The target was a NUDIX hydrolase.

Target sequence: MTDTTAQDAHEDRRPTPRREGAGSRLTCLGPSAAPAFEAVTSAAVVAVTDDGTLLLADLARGVDLPGGHVQRGDGSPEQTARRETWEEVRAELADLLLVEVVESDYFGPDDLTYMLIYAARVLSLQPWTGGHESAGRVLLPPADFLARYQGTHPDLMRHLVTTALAALAAS

Starting nanobody sequence: QLQLVESGGGLVQAGGSLRLSCTASGSESQMGWFRQGPGKEREFVAVILPGGDITYYVDSVKGRFTISRDNAKNTLYLQMNSLKSEDTAVYYCAATDSWLDDAIEYWGKGTRVTVSS

Every structure described here, and every gain, loss or tie, was computed rather than measured.

## Mutant 1: position 100

Changing binder Leu100 to Phe left predicted affinity about the same. Leucine lay against target His153, and the larger ring also reached target Leu26 and Leu156. The extra hydrophobic contact brought no clear benefit, so the starting design remained the incumbent.

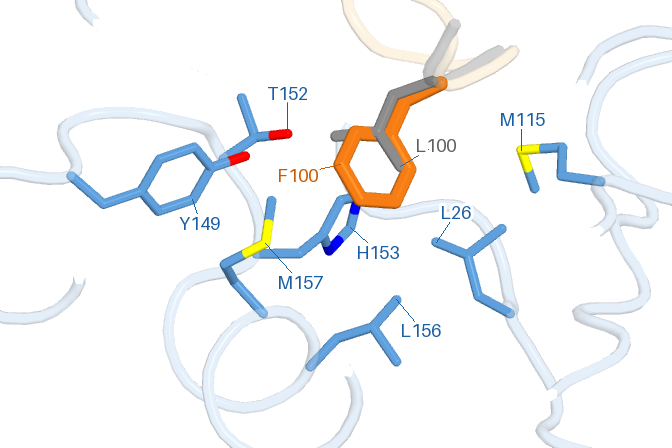
Leu100 to Phe, with the old side chain gray, the new one orange, and target residues including Leu26, His153 and Leu156 blue. In every panel, a dashed line is a polar contact in that particular model; the text counts only contacts that most of the models share.

## Mutant 2: position 99

Binder Trp99 to Pro was predicted to impair binding severely. Tryptophan sat among target Ala44, Leu65, Gly67, Gly68, Ile117 and Leu160 and hydrogen-bonded to Asp64. Proline retained only the Gly67 contact and a backbone hydrogen bond to target Ser42, and the binder shifted, probably because the small ring left this pocket unfilled.

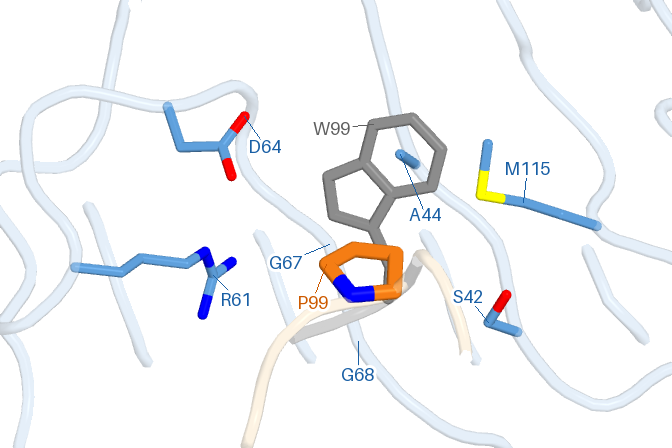
Trp99 to Pro, with target Ser42, Ala44, Asp64 and Gly67.

## Mutant 3: position 52

Binder Gly52 to Arg was predicted to improve binding. Glycine had no stable contact, whereas arginine hydrogen-bonded to the backbone of target Phe37 and Val40 and rested against Val70. Its long reach apparently outweighed the loss of a backbone hydrogen bond between binder Ser98 and target His69. This mutant became the incumbent.

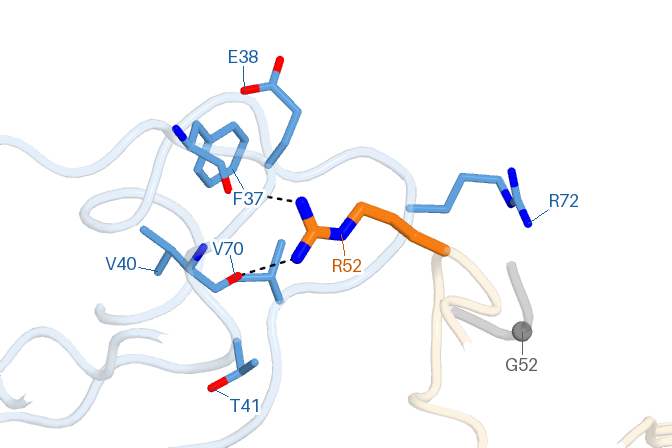
Gly52 to Arg, with the old binder laid onto the new pose beside target Phe37, Val40 and Val70.

## Mutant 4: position 47

The calculation disfavored binder Val47 to Trp. Both side chains touched target Phe107, and the indole found no additional partner. Although binder Ser98 regained its bond to target His69, this framework site seemed better suited to a compact residue.

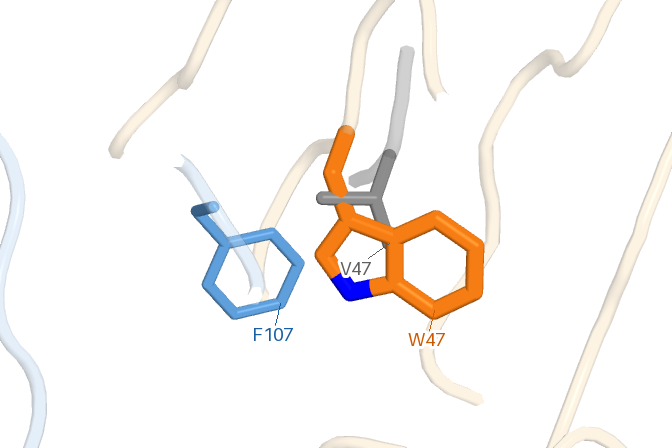
Val47 to Trp, beside target Phe107.

## Mutant 5: position 98

Binder Ser98 to Lys gave a predicted loss. Lysine kept serine's contact with target Arg61 and added a salt bridge to Asp64 and a backbone hydrogen bond to His69, while binder Asp102 lost its packing against target His153. Desolvating a positive charge near Arg61 may have cost more than the bridge returned.

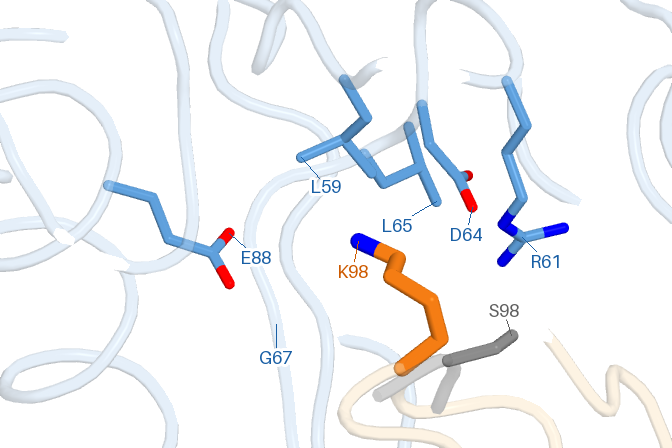
Ser98 to Lys, with target Arg61 and Asp64.

## Mutant 6: position 102

Binder Asp102 to Ile was roughly neutral in the calculation. Hydrogen bonds to target Ser24 and His153 disappeared, packing against Tyr106 and His153 persisted, and Leu26 came into contact. Nonpolar contact appeared to compensate for the polar bonds, and the incumbent kept aspartate.

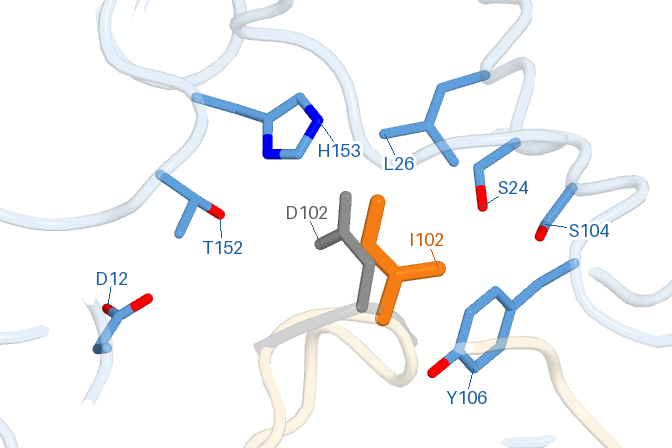
Asp102 to Ile, among target Ser24, Leu26, Tyr106 and His153.

## Mutant 7: position 96

Predicted affinity was lower when binder Thr96 was changed to Val. Either residue only grazed target His69. Elsewhere, binder Asp97 gained a backbone hydrogen bond to target Arg61, and binder Trp107 met target Pro17. These contacts did not explain the cost of replacing a hydroxyl with a methyl.

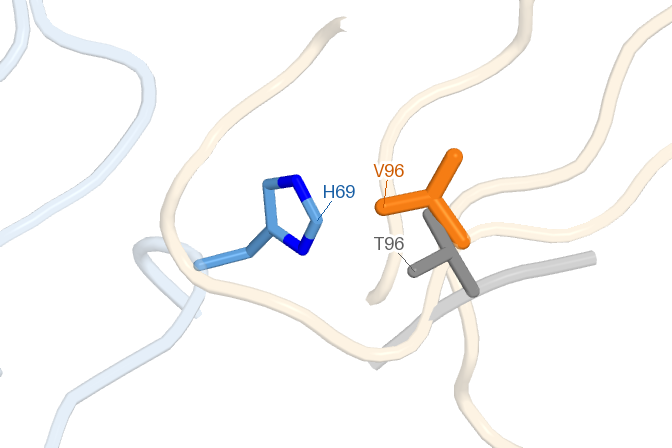
Thr96 to Val, near target His69.

## Mutant 8: position 53

Binder Asp53 to Tyr made little difference to predicted binding. A salt bridge with target Arg72 became a hydrogen bond, suggesting that this arginine could accept either a charged or a neutral polar partner. The edit was not carried forward.

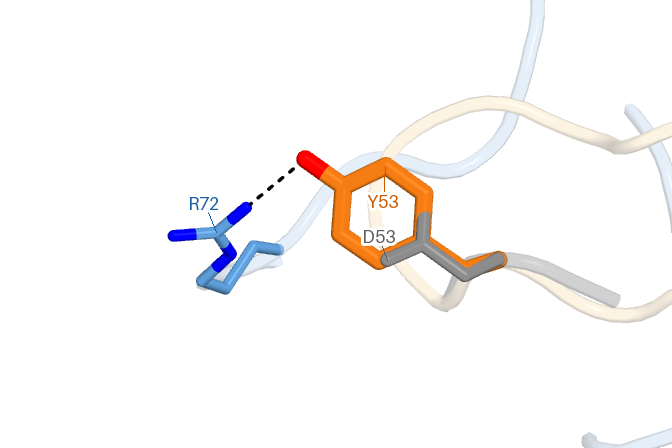
Asp53 to Tyr, beside target Arg72.

## Mutant 9: position 96

Binder Thr96 to His was expected to hurt. Histidine, like threonine, scarcely reached target His69, but the binder moved. Its Leu100 gained target Leu26 and Leu156, while its Asp101 lost target Phe107 and its Asp102 lost target Ser24 and Tyr106. Taken with the valine result, this suggested that threonine might support the shape of the loop that follows it.

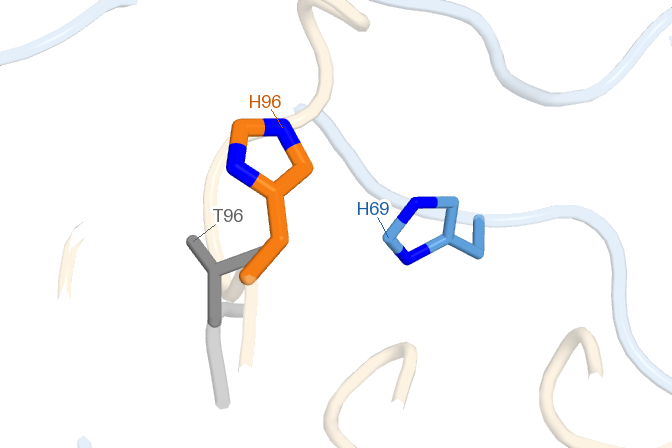
Thr96 to His, near target His69.

## Mutant 10: position 101

The calculation favored binder Asp101 to Ile. Aspartate had hydrogen-bonded to target Thr41 and Thr113 while lying against Ser104, Tyr106, Phe107 and Met115. Isoleucine gave up those bonds and nestled among Thr41, Tyr106, Phe107 and Met115, a largely nonpolar patch that probably suited a hydrocarbon better than a carboxylate. Ile101 joined Arg52 in the incumbent.

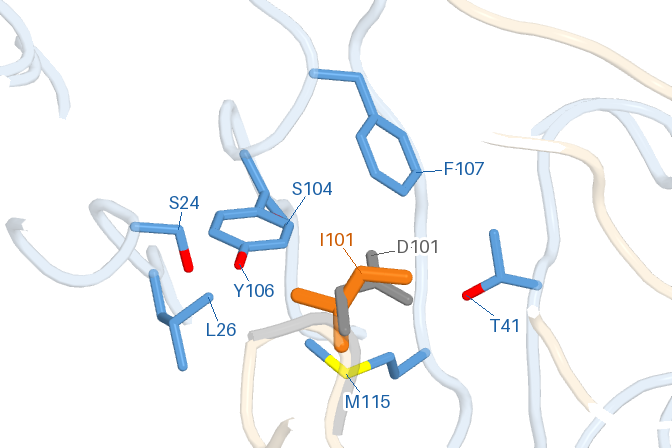
Asp101 to Ile, among target Thr41, Tyr106, Phe107 and Met115.

## Mutant 11: position 56

Binder Tyr56 to Arg was predicted to impair binding. Arginine preserved contact with target Phe107 and Asp111 but not Thr113. It formed a salt bridge to Asp111 as binder Lys62 lost its own, so the edit seemingly sacrificed aromatic packing merely to swap charge partners.

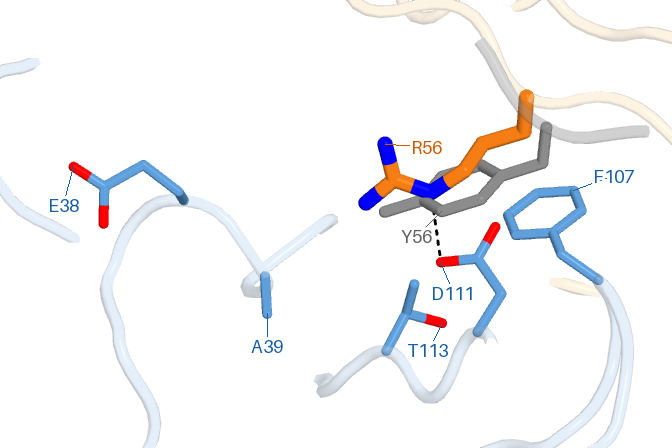
Tyr56 to Arg, with target Phe107, Asp111 and Thr113.

## Mutant 12: position 102

Changing binder Asp102 to Tyr lowered predicted affinity. The ring touched target Ser24, Leu26, Tyr106 and His153, but aspartate's hydrogen bonds were gone. Binder Trp99 also lost target Met115, and binder Ile101 lost target Thr41. Since isoleucine had been tolerated here in an earlier background, bulk was a likelier cause than the missing bonds alone.

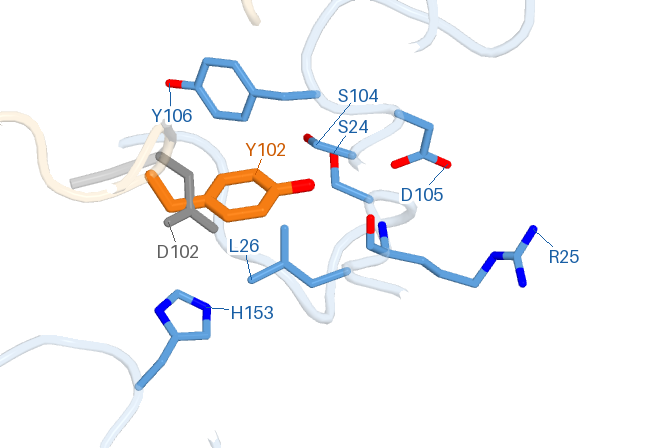
Asp102 to Tyr, with the old binder laid onto the new pose beside target Ser24, Leu26, Tyr106 and His153.

## Mutant 13: position 99

Binder Trp99 to Gly produced a large predicted loss. Tryptophan had filled the target pocket around Ala44, Leu65 and Ile117 and bonded to Asp64. With glycine, the binder could not be placed reliably, so no new contacts could be read. As with proline, the result pointed to the indole as an anchor.

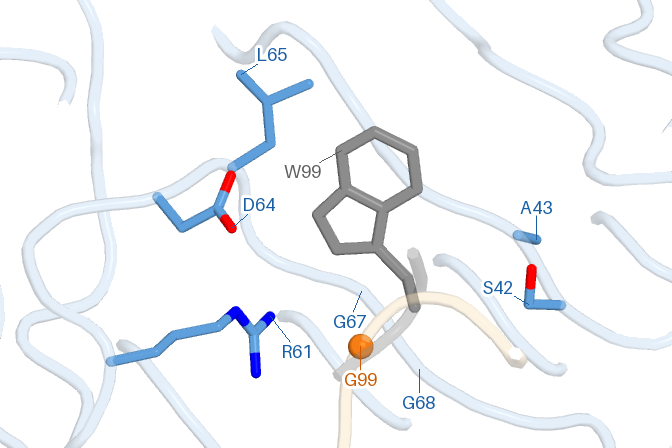
Trp99 to Gly, with target Ser42, Asp64, Leu65 and Gly67.

## Mutant 14: position 50

Binder Pro50 to Thr gave a predicted gain. Proline had touched target His69 and Gln71, whereas threonine had no lasting partner. Nearby, binder Gly51 gained a backbone-to-backbone hydrogen bond with target Arg72, binder Arg52 reached target Gln71, and binder Ser29 replaced Gln30 against target His69. Removing the rigid proline may have let the loop settle more favorably. The incumbent took on Thr50.

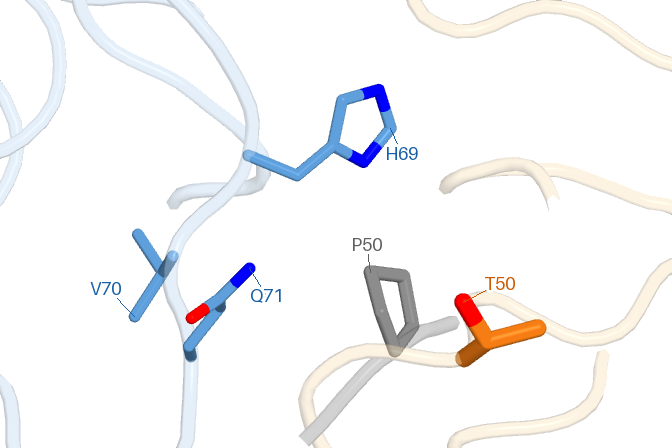
Pro50 to Thr, with target His69, Val70 and Gln71.

## Mutant 15: position 52

Binder Arg52 to Gln was disfavored by the calculation. Arginine had bonded to the backbone of target Val40 and lain along Val70, Gln71 and Arg72. Glutamine held none of these contacts, and the bond between binder Gly51 and target Arg72 also vanished. A shorter, neutral hydrogen-bond donor was apparently no substitute.

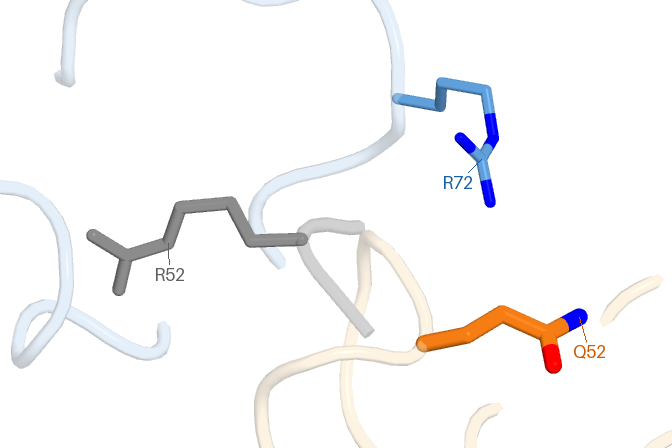
Arg52 to Gln, with the old binder laid onto the new pose beside target Arg72.

## Mutant 16: position 105

Shortening binder Glu105 to Asp was expected to hurt. The salt bridge with target Arg61 survived, but packing against that residue did not, and peripheral contacts rearranged. Glutamate's extra methylene probably supplied a fit that charge alone could not.

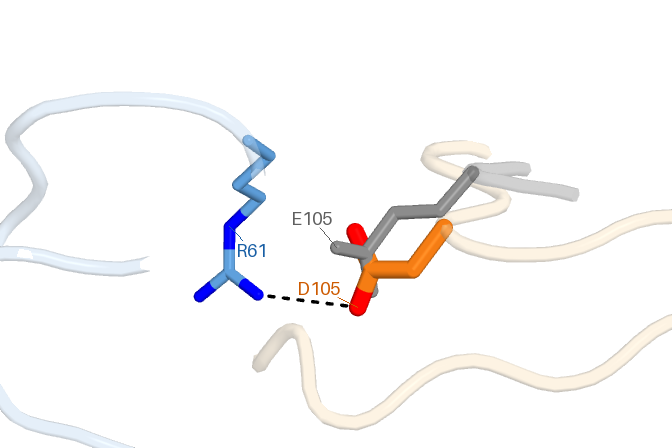
Glu105 to Asp, beside target Arg61.

## The overall best design

Mutant 14 ranked highest, combining Pro50 to Thr, Gly52 to Arg and Asp101 to Ile. It was predicted to bind far better than the start, with a confidently modelled interface.

Its sequence: QLQLVESGGGLVQAGGSLRLSCTASGSESQMGWFRQGPGKEREFVAVILTGRDITYYVDSVKGRFTISRDNAKNTLYLQMNSLKSEDTAVYYCAATDSWLIDAIEYWGKGTRVTVSS

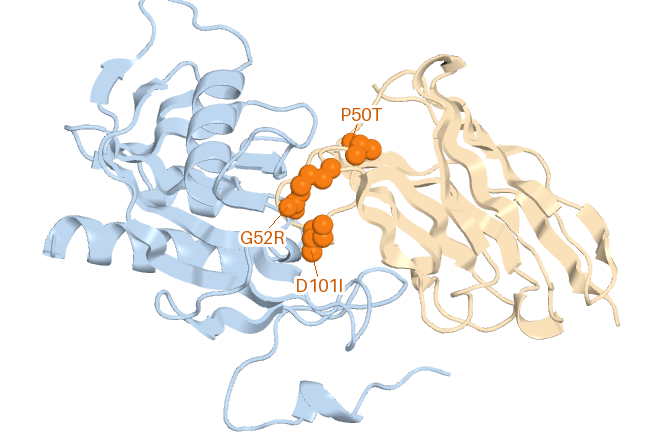
The final complex, with the target pale blue, the binder pale orange and the side chains that differ from the start as orange spheres.

## What the predictions favored

Above all, the predictions favored tryptophan at binder position 99, filling the pocket beside target Asp64. They also preferred a branched hydrophobic residue at 101, against target Tyr106, Phe107 and Met115, and arginine at 52, reaching the backbone of target Val40. Threonine outranked proline at 50, probably through its effect on neighboring residues.

Around these binder sites, the calculation supported keeping compact Val47, aromatic Tyr56, small polar Thr96 and Ser98, and the full length of Glu105. There was latitude for phenylalanine at 100, tyrosine at 53 and isoleucine at 102, each without clear benefit.

The edits to avoid, by these predictions, were shrinking binder Trp99, shortening Arg52 or Glu105, and placing large aromatics at 47 or 102. Positive residues at 56 and 98 were also disfavored, even though each formed a new salt bridge.